Q: The target is the cytochrome bc1 complex Rieske iron-sulfur subunit from Streptomycetaceae.

Target sequence: MDGGIAAVAIGGAGLLTGSLTNTFGRDKNAKPGQSAAPAPTGPSGPPASVAAASVPVGGSAQVKDPATGDAVYIVQPKAGQYCAFSSVCTHSGCAVDAPKNGQMYCPCHGSRFDAATGAVVNGPATKPLPKYGVTKDGDRLNLGPLQS

Starting minibinder: PSVEYEYRRYIREYWYNYYYGIYALRERAKRASGEERRRLEALIARLAAQNELLVARIAELKRELKRLHA

Here is the predicted structure of the unmutated complex.
Amino acid sequence: MDGGIAAVAIGGAGLLTGSLTNTFGRDKNAKPGQSAAPAPTGPSGPPASVAAASVPVGGSAQVKDPATGDAVYIVQPKAGQYCAFSSVCTHSGCAVDAPKNGQMYCPCHGSRFDAATGAVVNGPATKPLPKYGVTKDGDRLNLGPLQS
Amino acid sequence: PSVEYEYRRYIREYWYNYYYGIYALRERAKRASGEERRRLEALIARLAAQNELLVARIAELKRELKRLHA
């Protein structure tokens, strides 16, 4: 039952490639920039990471989420317990500031989130910040998958 | 489902493909050769193409979230 995996994935708009564009020049003078672009291969290398020493207990460091390009704050609220929170405010998508005094503040409308849990401290946001896993590998902290 | 819920769902899907697919398979491909390496690289390329579509959807949902609450 291993049918042709090929193709079909992209039910996109079909782009109407059914045109009658005949390319039949004898001398293969196709201009650069056509569909010869290489297939995407995805991000290279390991997930986003920082030095563990840069995140002491009560401290934080920033990495980027490869899915969004947005900042993610890695924190250590208790010794040996790491987690990470998106900087994308759940109210409006604004960037929240880095953890300070136990909170992450969104300057757009004044929402505040707990820096240890991502929970809303006060609105207008009503949902916690997205939370990611963090894996410690030797002296590095690697950003892991979105948990919530 | 809300825009914010879908935003998180697509990020989670991206990460699943990246962490348990592309990244893990690339580590295996480093140790493989011949036909197995080519097969692994083809699978990686397919997952990467899927993730490019997810990035576009995630960006659209983030813009919609901003629009709804501007």

A: Every structure and binding outcome here is predicted, not measured.

Q: If R26E were the only change to the starting binder, would binding stay the same?

A: No, it is predicted to decrease. Binder R26 hydrogen-bonds to the backbone of target T41, whereas glutamate finds no lasting partner and the binder sits differently. Glutamate cannot donate that hydrogen bond, which may explain the loss.

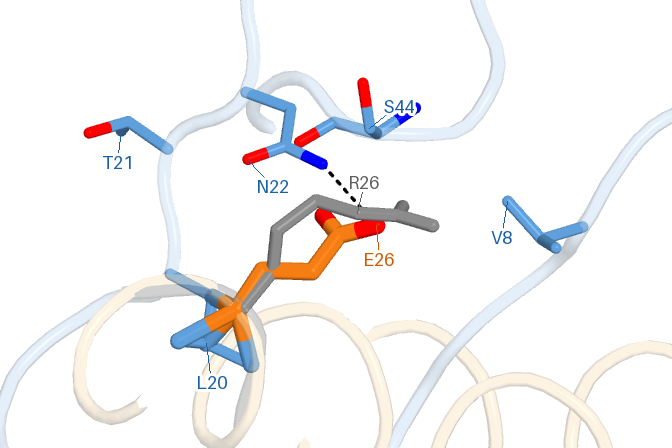
R26E near target L20, T21 and S44, with the old binder overlaid on the new pose, the old side chain gray, the new one orange and target residues blue. Throughout, dashed lines are the polar contacts of just the one model drawn; the discussion ignores those that don't recur across predictions.

Q: How do I22A and Y23E together change affinity?

A: They probably lower it. Binder I22 grazes target P43 and binder Y23 rests on target P47, and neither replacement keeps its contact. Binder Y18 also lets go of target P46 and P47. This proline-rich loop seems to suit larger nonpolar surfaces, though the two effects cannot be separated.

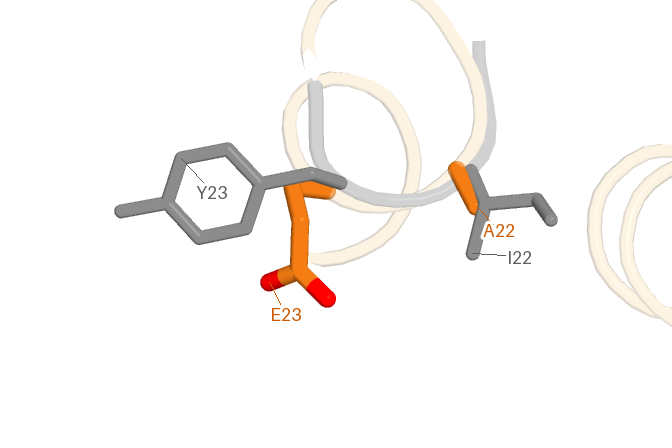
I22A and Y23E, with the old binder overlaid on the new pose.

Q: Would skipping R8Y with L65F mean missing a better binder?

A: Yes, the pair is predicted to bind better and enters the working design. Binder Y8 keeps arginine's packing on target P130 but loses its hydrogen bonds to the backbone of target P128 and S148. Binder position 65 moves from target S92 to G93, and binder R12 gains target L146. Aromatic packing may outweigh the lost bonds, but neither mutation can take sole credit.

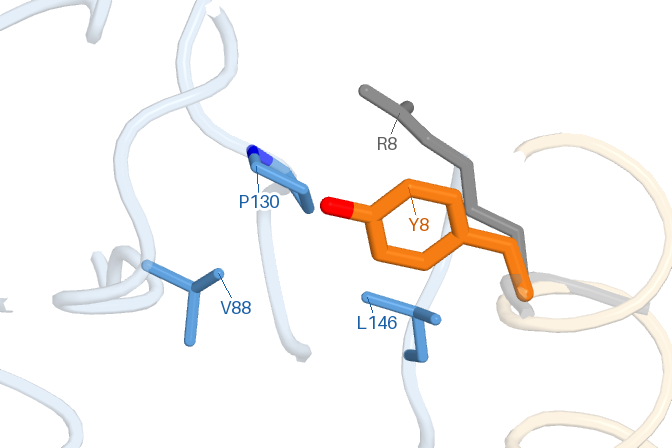
R8Y near target V88, P130 and L146, with the old binder overlaid on the new pose.

Q: Does R26E with F65L strengthen or weaken the complex?

A: It weakens the modelled complex. Binder position 26 loses its hydrogen bond, now to the backbone of target P43, and position 65 loses its hold on target G93. Either loss could contribute.

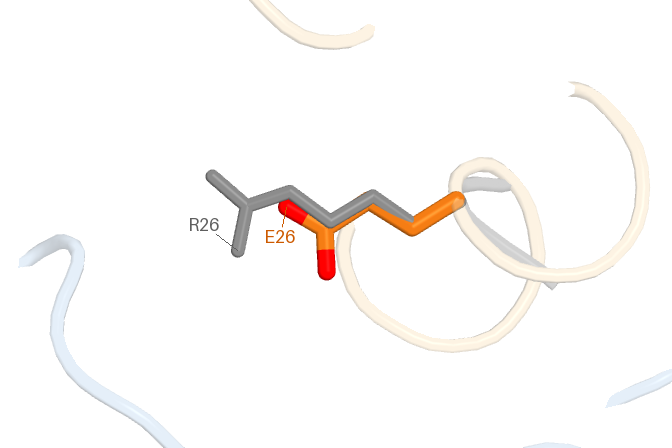
R26E, with the old binder overlaid on the new pose.

Q: With Y7F as the only difference, would binding stay the same?

A: No, predicted binding increases, so F7 is carried forward. Binder Y7 only brushes target T68, D70 and V88, while phenylalanine settles against T68, perhaps fitting better without the hydroxyl. As the binder shifts, its Y18, R26 and F65 gain contacts with target G45, S44 and H91 respectively, though Y18 leaves target P66.

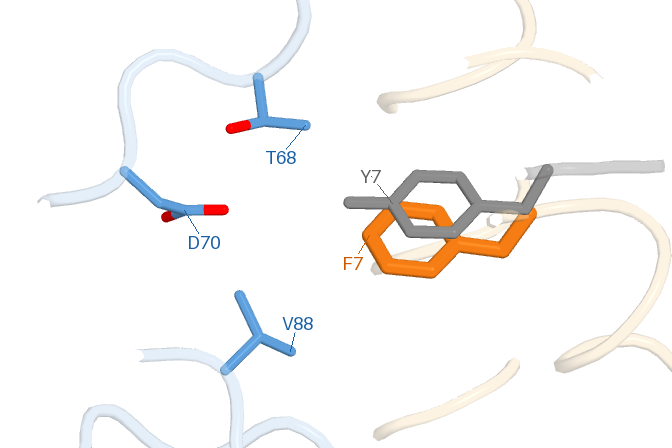
Y7F beside target T68, D70 and V88.

Q: How does F65L alone change affinity?

A: It probably lowers it sharply. Binder F65 spans target H91, S92 and G93, while leucine reaches only S92. In this working design, the broad ring appears to cover that loop better.

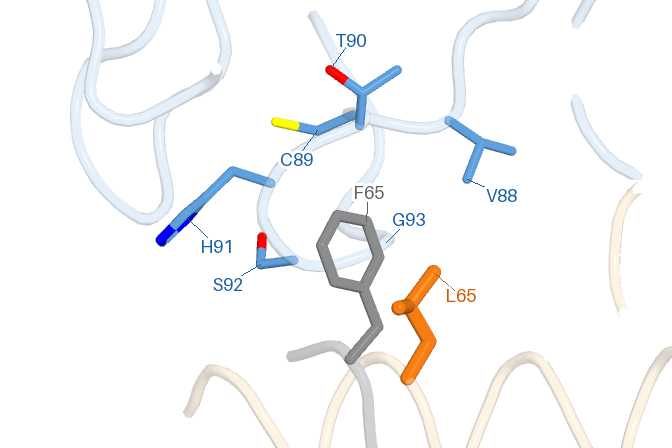
F65L beside the target loop from V88 to G93.

Q: Would dropping L53I mean missing a better binder?

A: No, predicted binding is about the same, and L53 stays. Neither side chain holds a contact with the target, so moving a methyl branch plausibly matters little.

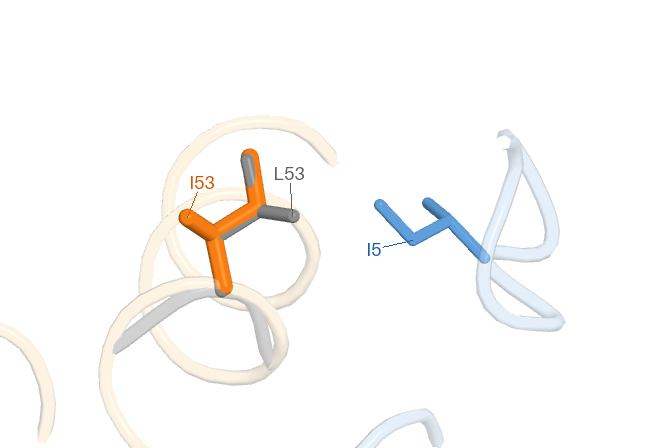
L53I near target I5, with the old binder overlaid on the new pose.

Q: Does Y14S with L47V strengthen or weaken the complex?

A: It is predicted to weaken it greatly. Binder Y14 lies against target P43, P66 and A67, while binder L47 has no stable partner there. The variant cannot be placed reliably, so its contacts are unknown. Losing the ring is the likelier cause, though this round does not isolate it.

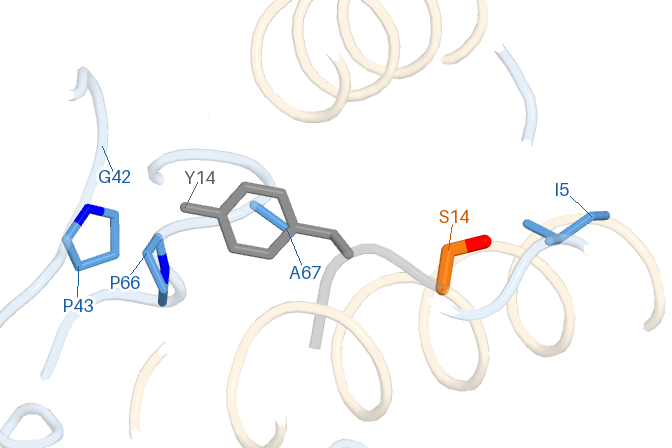
Y14S near target P43, P66 and A67, with the variant overlaid on the earlier pose.

Q: If N17H and L47E were the only differences, would binding stay the same?

A: No, it is expected to decrease. Neither binder position engages the target consistently, before or after, so the contacts do not explain this.

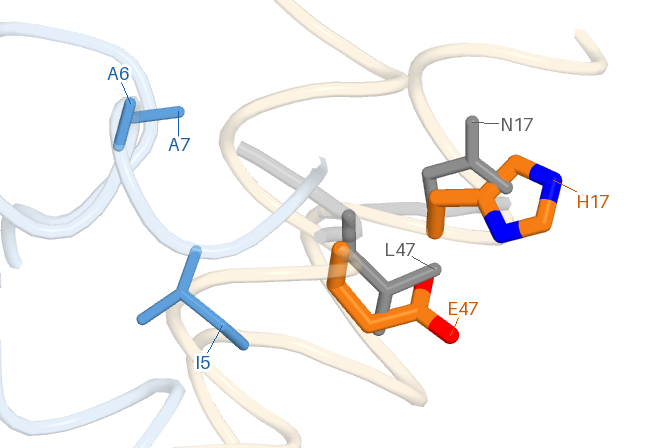
N17H and L47E with target I5, A6 and A7.

Q: How do Y14V, E41S and I58Y together change affinity?

A: They probably lower it greatly, leaving no dependable binding arrangement. Binder Y14 again gives up the ring that covers target P43, P66 and A67. Binder E41 has no lasting contact, and binder I58 only skims target A67 and T68. The missing ring is a suspect, but added bulk at 58 could also hurt.

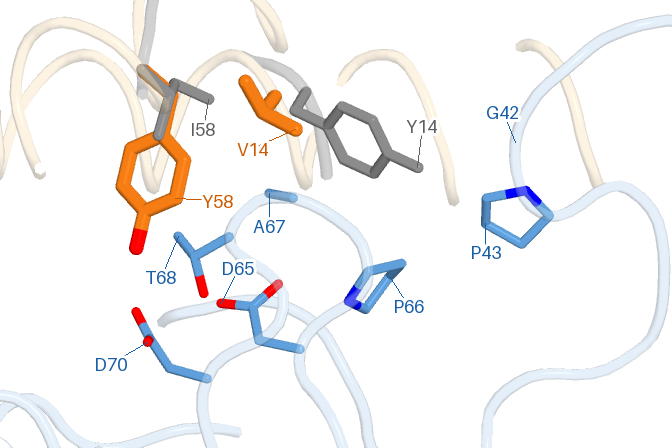
Y14V and I58Y near target P43, P66, A67 and T68, with the variant overlaid on the earlier pose.

Q: Would passing over W15Y mean missing a better binder?

A: No, predicted binding declines. Binder W15 hydrogen-bonds to target D65 and nestles among target D65, P66, Y132, L143, G144 and P145. Tyrosine keeps the bond and adds target P47, but loses P66 and L143, while binder Y18 and Y23 lose contacts with target P46. Despite some gains elsewhere, the smaller ring seems a poorer fit.

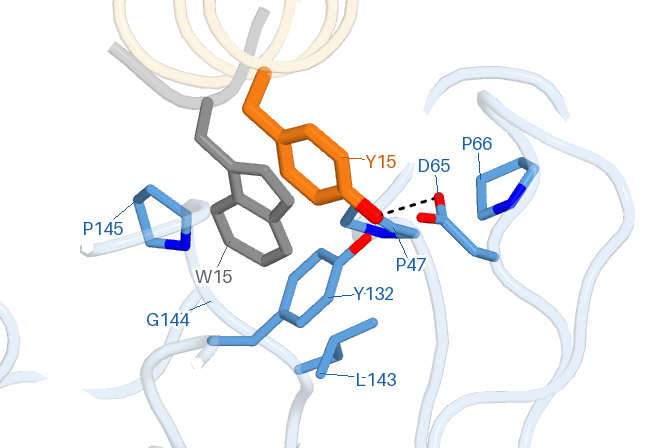
W15Y among target P47, D65, P66, Y132, L143 and P145.

Q: Does Y14S by itself strengthen or weaken the complex?

A: It weakens the predicted complex severely, and the binder has no trustworthy placement. This mutation is therefore damaging even without L47V. Serine retains a hydroxyl but is presumably too small to replace the ring against target P43, P66 and A67.

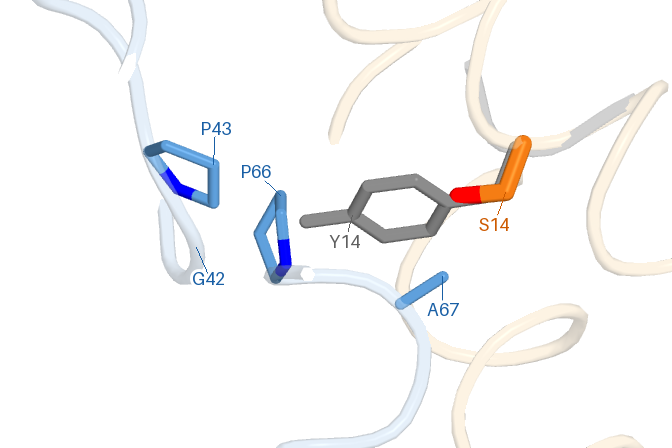
Y14S near target G42, P43, P66 and A67, with the variant overlaid on the earlier pose.

Q: Would binding stay the same with only W15V?

A: No, it is predicted to fall steeply, with no reliable docked structure. Valine cannot hydrogen-bond to target D65 and probably cannot span the space between target P66, Y132 and P145 as tryptophan does.

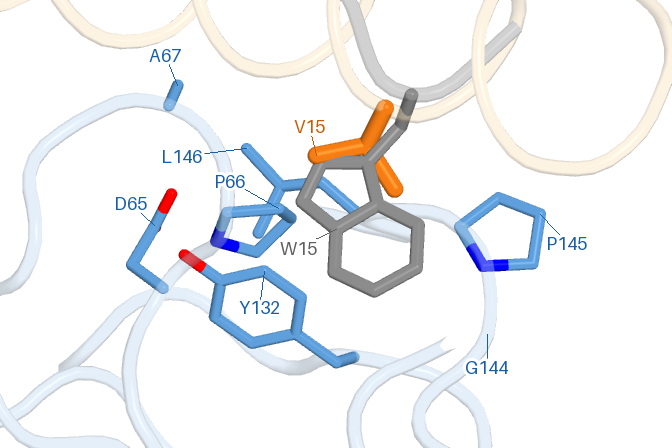
W15V with target D65, P66, Y132 and P145.

Q: How does Q50R change affinity?

A: It probably leaves it about unchanged, and Q50 stays. Neither glutamine nor arginine makes a persistent target contact, so the added charge apparently has nothing to pair with.

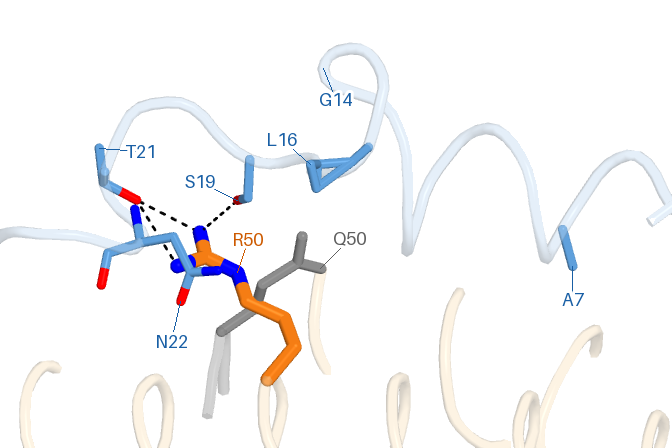
Q50R with target L16, S19, T21 and N22.

Q: Would leaving out the combination of I11V, L43E and F65L mean missing a better binder?

A: Yes, it is predicted to bind better and becomes the working design. Binder V11 keeps target T68 and L146 but loses A67, and binder L65 keeps target S92 and G93 but loses H91. Binder position 43 has no stable contact either way.

The binder shifts, however, bringing its E4 against target T90 and letting its Y8 pack against and hydrogen-bond to target S86. That may explain the gain. Since F65L alone is strongly unfavorable, one or both companion mutations seem to compensate.

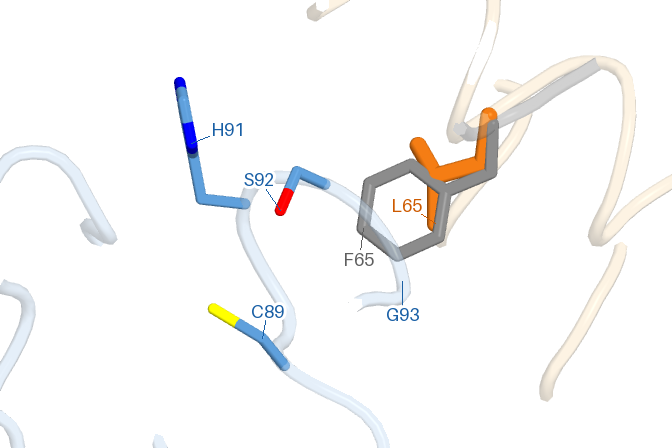
F65L beside target H91, S92 and G93, with the old binder overlaid on the new pose.

Q: Do W15T, Y23W and I58L together strengthen or weaken the complex?

A: They weaken the modelled complex greatly. Binder T15 retains target P66 and P145 and bonds to the backbone of target L146, but loses target D65, Y132, L143 and G144. Binder W23 adds target G45, and binder L58 settles on target T68 as binder V11 leaves it. Given the other replacements of W15, its loss is the likeliest cause, though it is not isolated here.

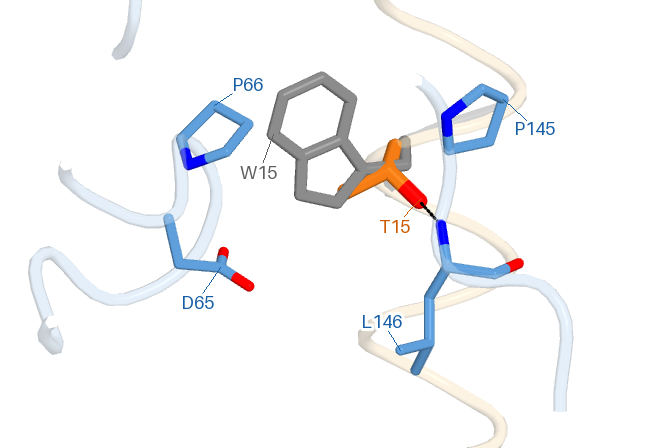
W15T near target D65, P66, P145 and L146, with the old binder overlaid on the new pose.

Q: If Y14N and R26V were the only differences, would binding stay the same?

A: No, a large decrease is predicted, and the variant's position is uncertain. It removes both binder Y14's ring from target P66 and A67 and the arginine that bonds to target S44's backbone. Earlier rounds suggest both could matter.

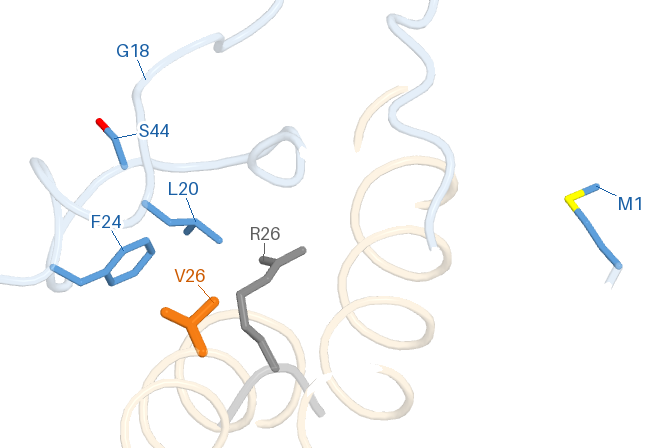
R26V with target L20, F24 and S44.

Q: Which design is best overall?

A: The one carrying Y7F, R8Y, I11V and L43E, with position 65 back at leucine. It is predicted to bind far better than the start, with a confidently modelled interface.

Final sequence: PSVEYEFYRYVREYWYNYYYGIYALRERAKRASGEERRRLEAEIARLAAQNELLVARIAELKRELKRLHA

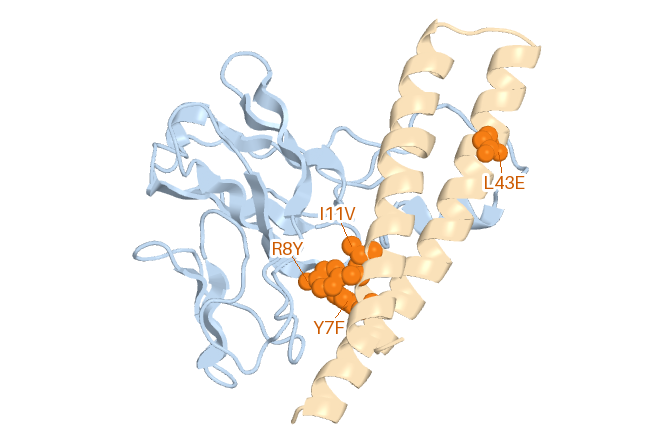
The whole final complex, with the target pale blue, the binder pale orange and side chains that differ from the start as orange spheres.

Q: What does this target want from a binder?

A: The predictions favor an aromatic face on the binder's first helix. At its center, Y14 covers target P66 and A67, and W15 bonds to target D65 while packing near target Y132 and P145. Binder Y18, Y19, Y20 and Y23 lie along target prolines, and binder R26 donates a hydrogen bond to the target backbone.

They also favor binder F7 against target T68 and V88. Binder Y8, against target S86 and P130, is supported only in combination, as are binder V11 and E43. Binder E4 and K62 form salt bridges with target K127 and D70 respectively, though neither is tested by mutation. Binder position 65 offers a hydrophobic side chain to target S92 and G93, with phenylalanine or leucine suiting different backgrounds.

The predictions argue against shrinking binder Y14 or W15, placing glutamate at 26, or introducing the pairs I22A with Y23E and N17H with L47E.